# Designing a nanobody against a Burkholderiaceae outer membrane protein

The surface this nanobody covers is made of neighbouring β-strands and their loops, where nonpolar side chains lie among polar and charged ones. It belongs to an outer membrane protein beta-barrel domain-containing protein from Burkholderiaceae. The binder meets it mostly through CDR3, the third of its three binding loops. All structures and outcomes here are computer predictions, not laboratory measurements.

Target sequence: MRVRLLTVAIWLASNCVYAQEIATTPERTTADAPPPAWSFLATGFWNMPRQEGSYGSGIFAADHGQLHLEARVNYEAIHAQSGFVGWSFSGGETFQYKVTPIVGFVAGSAHGPIAGMEASLAVGKFDYYIEAEYLPGTGTTTPYTYAWNELAYRPVPWLRFGFVAQRTRIYGGEREFQRGGLLQLTFGKVTGSVYWFNPKSQEQVVIAALTVAF

Starting binder: DVQLVESGGGLVQPGGSLRLSCAASGRTFSNYVMGWFRQAPGKEREFVVAISRNDLTEDAVSLEGRFTISRDNAKNTVYLQINSLRPEDTAVYYCASTLDVFNPYWGTPNYYNYWGQGTLVTVSS

Structure prediction before any mutation:
């Protein structure tokens, strides 16, 4: 079972499309405003590397105020699961941002503490998203760093497309860099996503995803 | 602090039209996603319509296009035009806002940080 399957599994456009504005938001609401509630995103992925077998992965995210929670399966490695807690900070006007530092733990075929950050920036109809993570390694798990980047254009609420890149560095091992296009379509509470890394090459990876918001 | 105040609700006859207003204060809301929600007695809050900073709109498909949102950034106000009113449109109408442009789920109340107090619309024969 290869570490590169971790890097293919990833995440989530859901973190780019998922948001609460908290850090710059005044605490005060109107007297009769409905209270804040939990929000959830559930995403399933089908990962189709050209030179390897296809596999599924998933992420569940929950938010309440600034609190951010994630649970993942087959994400850091096939047959691994992880949980994270984070705290979201957001603000800006012309340049809007959301930054969520996260910490967590991975169990299963990969294990150990993991830390990271999920960050978004928007200006006009363009947005940039990055997820960066570091697993320092314990026991048989080799330390690594990982980054996922999206640069996208949202001309209308239901359509987002652009460029995607991911990079993994396994300390004492290999580095991987994959780049390509992304396309997302949203209808109601459902988003379909496709990521097409290294198109028409032997290193091609296609990822299809379905996200449900609730 | 952003404050949202709805107005324009009242009693109307079936088939009529009504325009609701939502005045924002505390900040310029031109960069906000603004939305209208409604809640009938005994029912869950329901998405009506929303508008982005770039005047892109999304409405609830079940409302058949009878609800139109617009904004006047000079007055820091958003409007809801309700046409062909029906008794089932009787509800408290809420204005809501968020700066979150990263999120395409405008119909989900949890993504809105600011809410008005609501204005009652009653449609009766």
């Amino acid at each position: 079972m290869r570490v590169r399957l971790l890097t293919v599994a990833i995440w989530l456009a859901s973190n780019c499309v998922y948001a609460q504005e908290i850090a710059t938001t005044p605490e005060r609401t109107t007297a009769d405003a409905p209270p804040p509630a939990w929000s959830f995103l559930a995403t399933g992925f089908w990962n189709m590397p050209r030179q390897e077998g296809s596999y599924g992965s998933g992420i569940f995210a929950a938010d309440h105020g600034q609190l951010h929670l994630e649970a993942r399966v087959n994400y850091e490695a096939i047959h691994a699961q992880s949980g994270f807690v984070g705290w979201s900070f957001s603000g800006g006007e012309t340049f809007q941002y959301k930054v969520t530092p996260i910490v967590g733990f991975v169990a299963g075929s990969a294990h150990g503490p993991i830390a990271g950050m999920e960050a978004s920036l928007a200006v006009g109809k363009f947005d940039y998203y990055i997820e960066a993570e570091y697993l320092p390694g314990t026991g048989t798990t080799t330390p690594y760093t990982y980054a996922w980047n999206e640069l996208a254009y949202r001309p209308v609420p239901w359509l987002r497309f652009g460029f995607v890149a991911q990079r993994t560095r396994i300390y004492g091992g290999e580095r991987e860099f994959q780049r390509g296009g992304l396309l997302q379509l949203t209808f109601g509470k459902v988003t379909g996503s496709v990521y097409w890394f290294n198109p028409k090459s032997q290193e091609q990876v296609v990822i299809a995803a379905l996200t449900v918001a609730f | 602090d952003v404050q949202l105040v709805e107005s324009g609700g009242g009693l109307v006859q079936p088939g009529g039209s009504l325009r609701l207003s939502c005045a924002a204060s505390g900040r310029t809301f031109s960069n906000y996603v603004m939305g209208w929600f409604r809640q009938a007695p005994g029912k869950e809050r329901e998405f009506v319509v929303a508008i982005s900073r770039n005047d892109l709109t999304e409405d609830a498909v079940s409302l058949e296009g009878r609800f139109t949102i617009s904004r006047d950034n000079a007055k820091n106000t958003v409007y809801l035009q309700i046409n062909s009113l029906r008794p089932e449109d009787t509800a408290v109408y809420y204005c809501a806002s968020t700066l979150d442009v990263f999120n395409p789920y405008w119909g989900t109340p949890n993504y809105y940080n600011y809410w008005g107090q609501g204005t009652l619309v009653t449609v009766s024969s």

Residues are numbered sequentially along each chain, with no antibody numbering scheme. Each candidate adds mutations to the running best, which at first is the starting binder.

## 1. N103F

Problem: Would N103F in CDR3 strengthen the binder's predicted grip on the target?

Solution: No, it weakens the predicted grip greatly. Binder Asn103 only grazes target Val17, and with phenylalanine there the complex cannot be modelled reliably. The loop may not tolerate a bulky ring here, though no contacts are available to show this. The starting binder stays.

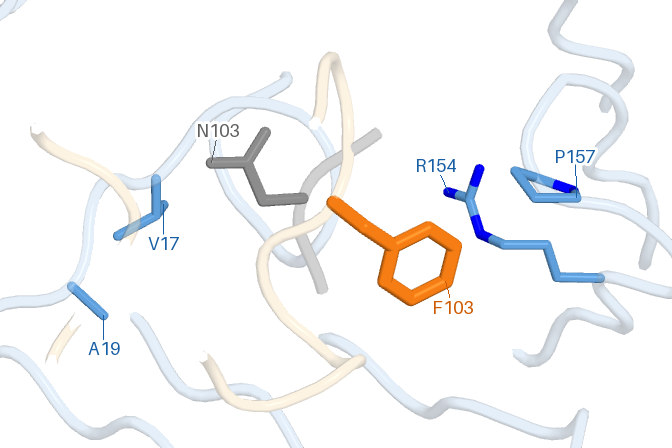
N103F with target Val17, Ala19, Arg154 and Pro157, showing the old side chain in gray, the new in orange and target residues in blue. Only one of the repeated predictions is pictured each time, with dashes for its possible hydrogen bonds; some don't hold up in repeat predictions, and the text doesn't count them.

## 2. T108V

Problem: Would the T108V variant be expected to bind less well than the running best?

Solution: No, it is predicted to bind better. Binder Thr108, in CDR3, just brushes target Lys189. Valine rests against both Lys189 and Phe214, and the binder repositions. Swapping a hydroxyl for a methyl keeps the size and probably suits the target's aromatic ring and the lysine's hydrocarbon stem. T108V is carried forward.

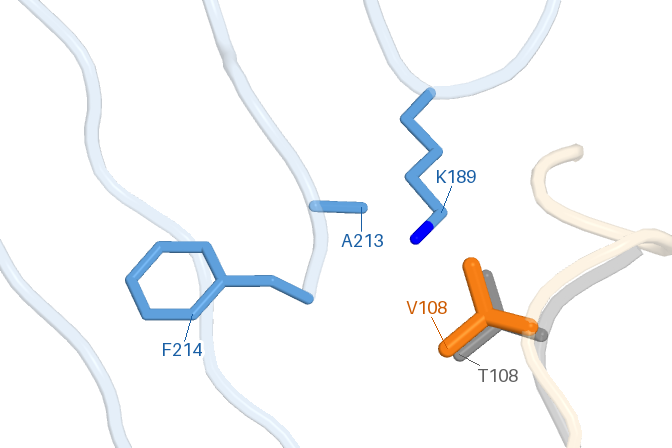
T108V with target Lys189, Ala213 and Phe214.

## 3. V108Q+N110S

Problem: How does V108Q+N110S, in CDR3, affect predicted recognition of the target?

Solution: Predicted recognition suffers badly. Binder Gln108 loses valine's contact with target Phe214 and hardly reaches Lys189. Binder Asn110 lies against target Ala37, Trp38 and Ser39 and hydrogen-bonds to the Trp38 backbone, whereas the shorter serine keeps only Ser39. The binding position also moves. Either loss could be responsible, and both mutations are dropped.

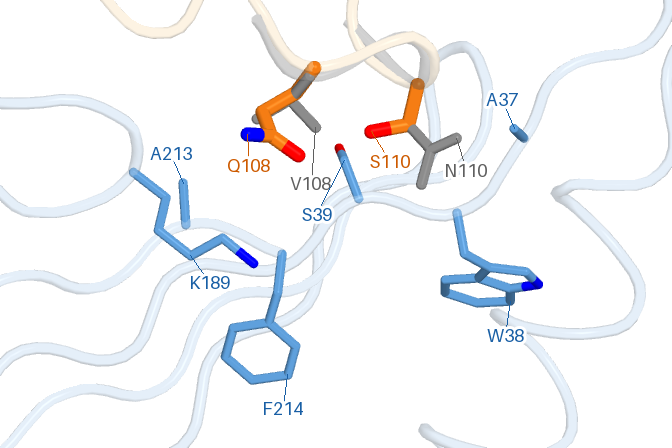
V108Q+N110S with target Ala37, Trp38, Ser39, Lys189 and Phe214.

## 4. L56Y+T57H

Problem: Would L56Y+T57H in CDR2 tighten the modelled grip?

Solution: No, predicted binding stays roughly where it is. Binder Tyr56 keeps leucine's contact with target Pro157 and adds packing and a hydrogen bond with Lys125. Binder His57 loses threonine's faint touch on Pro157, and the binder shifts. The added hydrogen bond brings no net gain, so the running best stands.

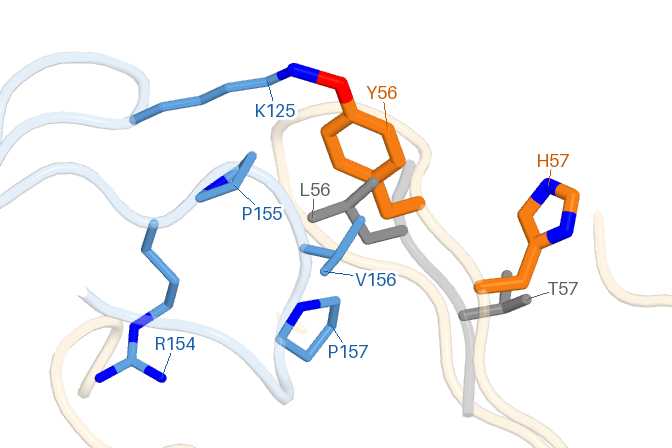
L56Y+T57H with target Lys125, Val156 and Pro157.

## 5. V101L+Y105F

Problem: Would the V101L+Y105F variant be predicted to bind less well than the running best?

Solution: Yes, much less well in the model. In CDR3, Leu101 keeps valine's contact with target Gln96 and adds Lys98. Binder Phe105 retains the packing against target Leu41, Thr186, Lys189 and Ala213 and adds Val190, but lacks the hydroxyl that bonds to Thr191. The binder moves, and its Asp100 loses a salt bridge to target Lys98. These polar losses plausibly outweigh the extra packing, although neither mutation can be blamed alone. Neither is kept.

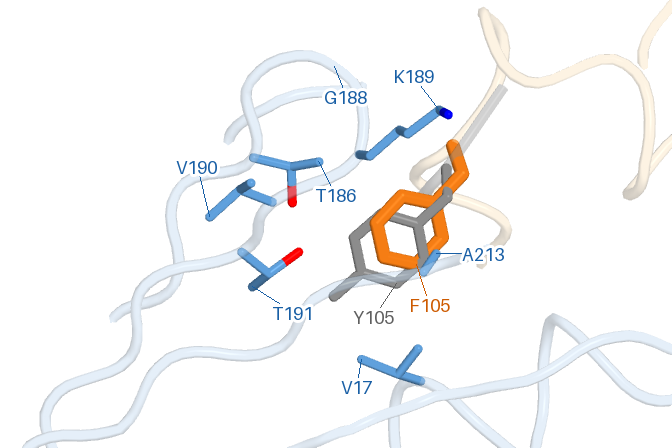
Y105F with target Thr186, Lys189, Val190, Thr191 and Ala213.

## 6. N31R

Problem: What does N31R in CDR1 do to predicted recognition?

Solution: Predicted recognition looks essentially the same. Binder Arg31 gives up asparagine's contact with target Glu93, settles against Gly91 and Gln96, and hydrogen-bonds to the Gly92 backbone. Its own backbone still bonds to target Gln96. This looks like an even trade, and Asn31 stays.

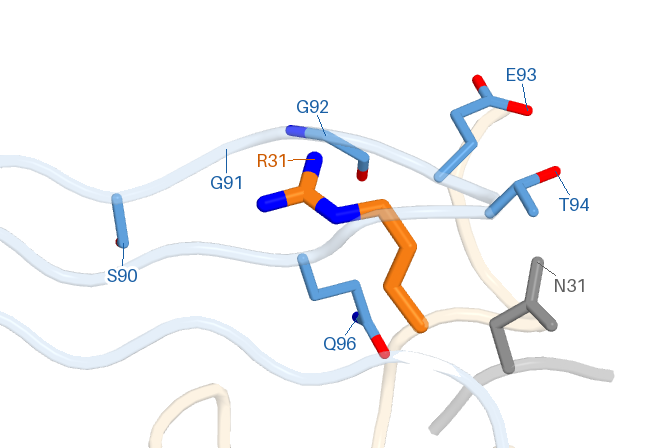
N31R with target Gly91, Gly92, Glu93 and Gln96.

## 7. P104L

Problem: Would P104L in CDR3 give a stronger predicted hold on the target?

Solution: No, the predicted hold weakens. Binder Pro104 sits against target Thr186, while leucine meets Arg154 instead. The binder shifts, and its framework Trp115 picks up target Ala33. Proline restricts the backbone, so it may help shape the loop for this surface. Pro104 is retained.

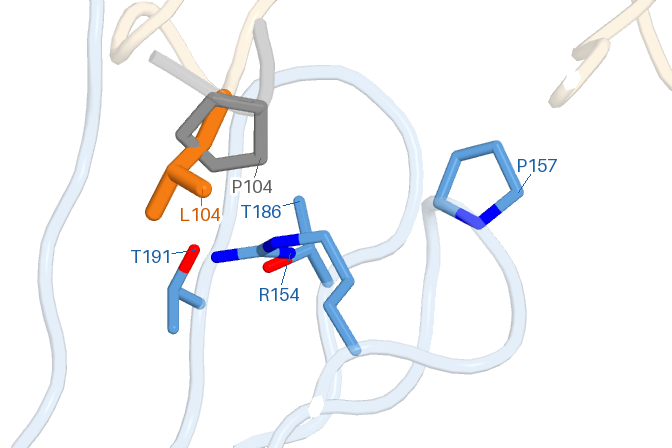
P104L with target Arg154 and Thr186.

## 8. D100E+F102Y

Problem: Would the D100E+F102Y variant bind less well than the running best in the model?

Solution: Yes, predicted binding is far poorer. In CDR3, Asp100 forms a salt bridge with target Lys98, but the longer glutamate finds no lasting partner. Binder Phe102 spreads across target Tyr97, Lys98, Ser120, Leu121, Ala122 and Asp127, while tyrosine merely skims Gln96 and Ala122 as the binder moves. Both changes are chemically modest, which suggests that at least one position needs a precise fit. The pair is discarded.

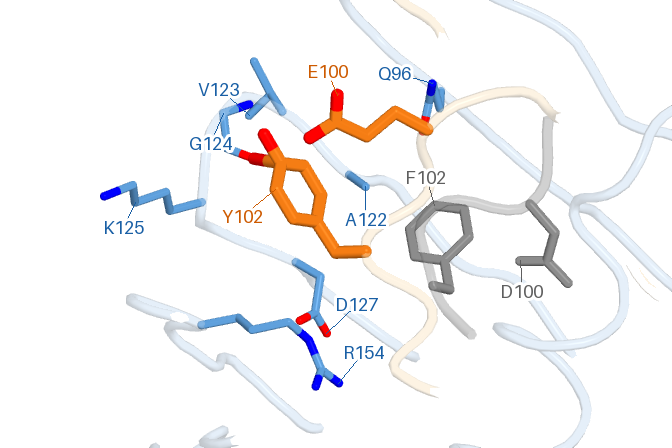
D100E+F102Y with target Gln96, Ala122 and Asp127.

## 9. R53W

Problem: What is the effect of R53W, in CDR2, on modelled recognition?

Solution: Modelled recognition improves. Binder Arg53 makes only glancing contact with target Gln96, Ala122 and Gly124, whereas tryptophan lies firmly against Gln96, Ala122 and Val123. Binder Phe102 also gains target Gln96, although binder Asn31 loses its backbone hydrogen bond to that residue. A broad, rigid ring probably covers this partly nonpolar patch better than a flexible, charged chain. R53W joins T108V in the running best.

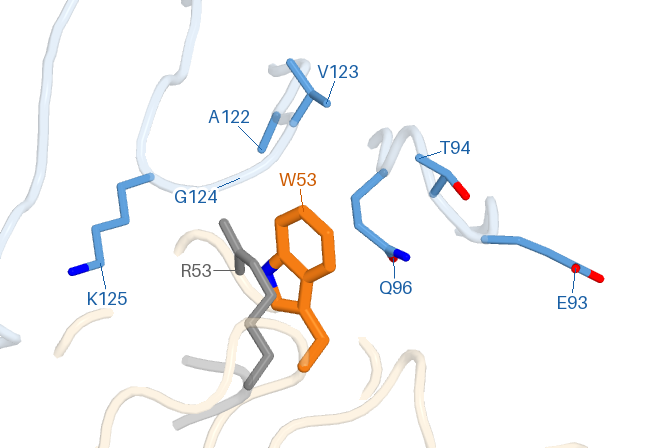
R53W with target Gln96, Ala122, Val123 and Gly124.

## 10. Y105R

Problem: Would Y105R in CDR3 strengthen the computed grip?

Solution: No, it weakens the computed grip sharply. Binder Arg105 still hydrogen-bonds to target Thr191 and touches Ala213, but loses tyrosine's packing against Leu41, Thr186, Lys189 and Thr191. The binder shifts, bringing its Gln3 to target Thr29 and its Pro104 to target Arg154. A hydrogen bond without the ring's packing seems insufficient here, so Tyr105 stays.

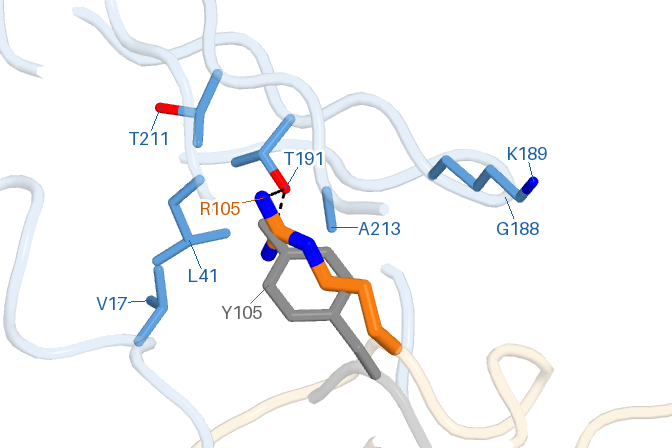
Y105R with target Leu41, Lys189, Thr191 and Ala213.

## 11. N31S+V101S

Problem: Would the N31S+V101S variant be expected to bind less well than the running best?

Solution: No, about as well by prediction. In CDR1, Asn31 hydrogen-bonds to target Gln96 and the Gly92 backbone, while serine makes no persistent contact. In CDR3, Ser101 reduces valine's packing against target Gln96 to a light touch. These contacts appear dispensable, but removing them brings no benefit, and the running best is unchanged.

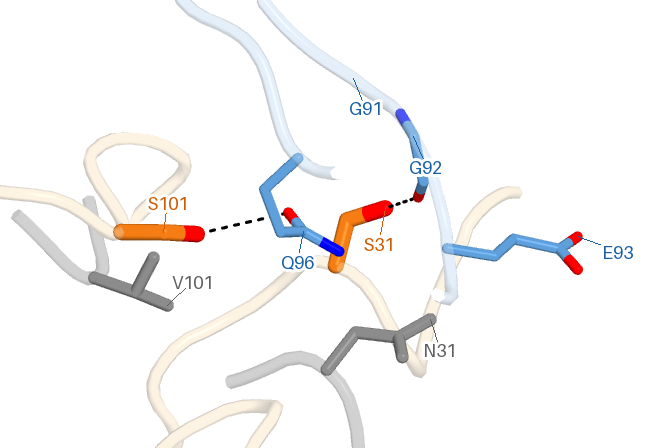
N31S+V101S with target Gly92 and Gln96.

## 12. D100W+Y105N

Problem: How does predicted recognition respond to D100W+Y105N in CDR3?

Solution: Predicted recognition deteriorates severely, and no trustworthy arrangement of the complex emerges. Tryptophan removes the charge that pairs binder Asp100 with target Lys98. Asparagine removes the binder's Tyr105 ring, which spans target Leu41, Thr186, Lys189, Thr191 and Ala213. Either loss might unseat the loop, and neither mutation goes forward.

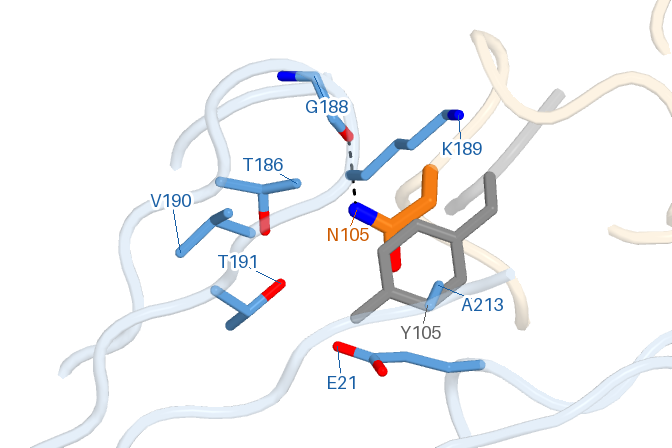
Y105N with target Thr186, Lys189, Thr191 and Ala213.

## 13. N31R+Y111R

Problem: Would N31R+Y111R firm up the predicted grip?

Solution: No, predicted binding is about level. In CDR1, Arg31 keeps the hydrogen bond to the target's Gly92 backbone and lies against Gly91 and Gly92, but loses the bond to Gln96. In CDR3, Tyr111 touches target Ser39 and Ala213 and bonds to the Phe40 backbone, whereas arginine simply rests on Ser39 and Leu41. Both positions seem tolerant, and the running best holds.

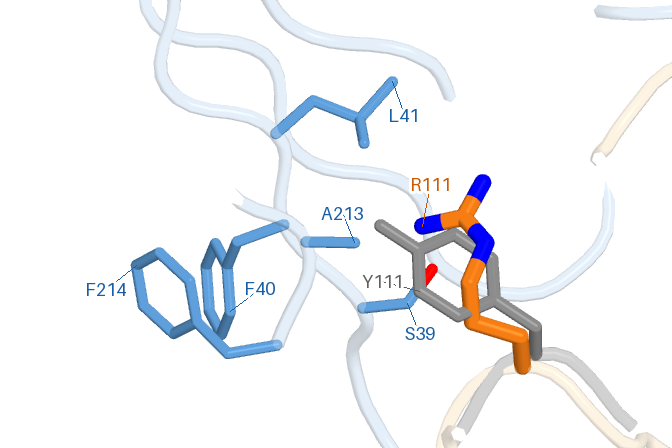
Y111R with target Ser39, Phe40, Leu41 and Ala213.

## 14. Y111Q+N113D

Problem: Would the Y111Q+N113D variant be modelled as binding less well than the running best?

Solution: No, it is expected to bind better. In CDR3, Gln111 exchanges tyrosine's contacts around target Ser39, Phe40 and Ala213 for a hydrogen bond to the Phe214 backbone. Binder Val108 gains target Ala213, perhaps because the ring has made way. Binder position 113 has no stable target contact as asparagine or aspartate, but an indirect effect remains possible, so the credit belongs to the pair. Both are carried forward.

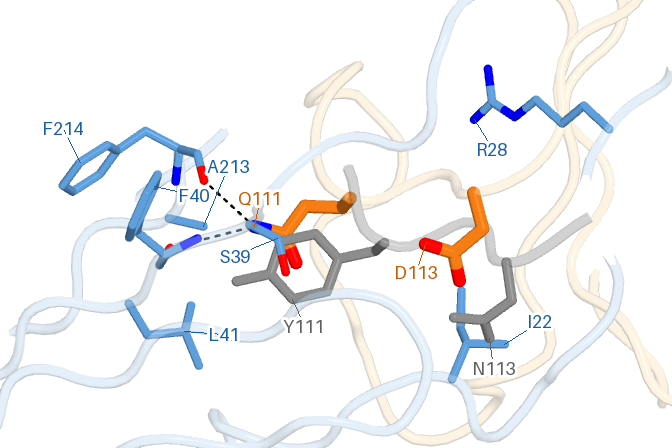
Y111Q+N113D with target Ser39, Phe40, Ala213 and Phe214.

## 15. V33T

Problem: What happens to computed recognition with V33T in CDR1?

Solution: Computed recognition hardly changes. Neither valine nor threonine holds a contact with the target. The binder nevertheless shifts, so that its Tyr105 gains target Val190 and its Trp115 loses target Pro34. These changes may offset each other. Val33 stays.

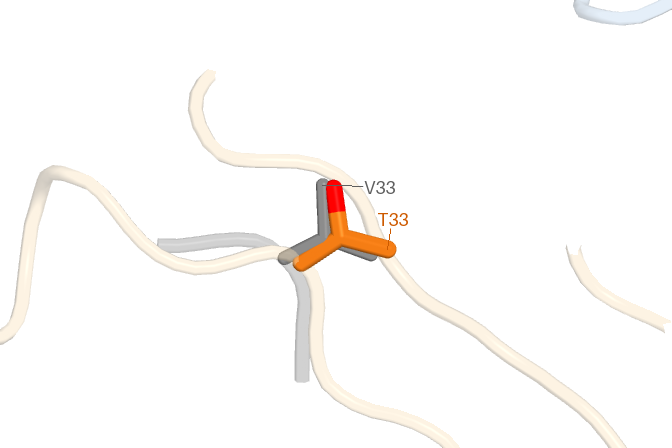
V33T, with no target residue near enough to be drawn.

## 16. N54V+V108I

Problem: Would N54V+V108I strengthen the expected grip?

Solution: No, the expected grip weakens. In CDR2, Val54 touches target Gly124 but cannot make asparagine's hydrogen bond to its backbone. In CDR3, Ile108 keeps target Lys189 and Ala213 but loses Phe214. Elsewhere, binder Phe102 gains target Asp127, binder Asn110 bonds to the target's Trp38 backbone, and binder Tyr105 loses packing against target Thr191. The lost bond or a poorer fit of isoleucine could explain the decline. Both mutations are dropped.

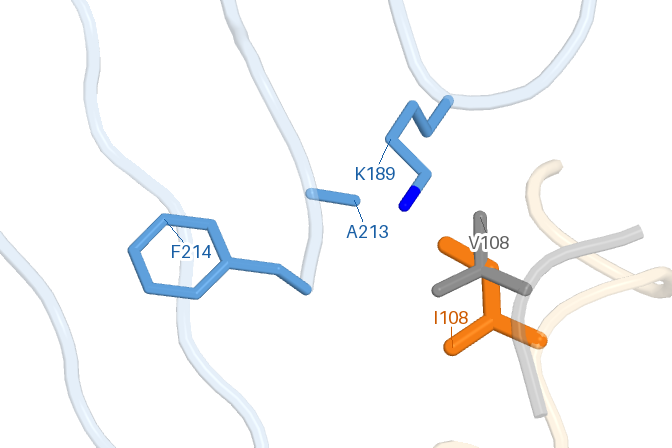
V108I with target Lys189, Ala213 and Phe214.

## What this target wants from a binder

The best design overall is candidate 14, carrying R53W+T108V+Y111Q+N113D. It is predicted to bind far better than the starting binder, and its interface is modelled with confidence.

Final binder: DVQLVESGGGLVQPGGSLRLSCAASGRTFSNYVMGWFRQAPGKEREFVVAISWNDLTEDAVSLEGRFTISRDNAKNTVYLQINSLRPEDTAVYYCASTLDVFNPYWGVPNQYDYWGQGTLVTVSS

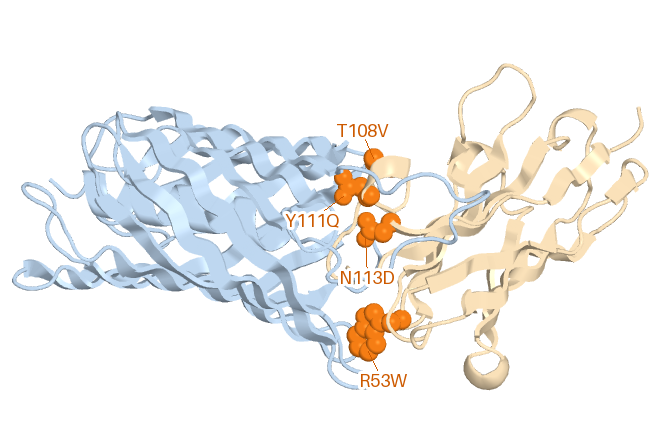
The whole final complex, with the target in pale blue, the binder in pale orange and side chains that differ from the start as orange spheres.

The predictions favor a CDR3 that spans two patches. At one, the binder's short, acidic Asp100 pairs with target Lys98, and its Phe102 covers target Gln96 to Lys98 and Ser120 to Ala122. These binder residues change only in paired mutations, so their separate importance is uncertain. At the other, binder Tyr105 offers both a ring for the surface around target Leu41 and Ala213 and a hydroxyl for Thr191, with binder Pro104 alongside on target Thr186.

Around this core, the predictions favor a large aromatic at binder position 53, over target Ala122 and Val123, and a compact, nonpolar valine at binder position 108, against target Phe214. They also favor binder Gln111, bonded to the target's Phe214 backbone, in combination with binder Asp113. Binder Asn54 and Asn110 are sensible to keep, on evidence from paired mutations only.

The predictions argue against replacing binder Tyr105, putting phenylalanine at 103 or leucine at 104, or disturbing Asp100 and Phe102 together. Longer side chains at 108 also fare worse, though always alongside another mutation. The changes tried at binder positions 31, 33, 56 and 57 make little difference, even where they add a hydrogen bond.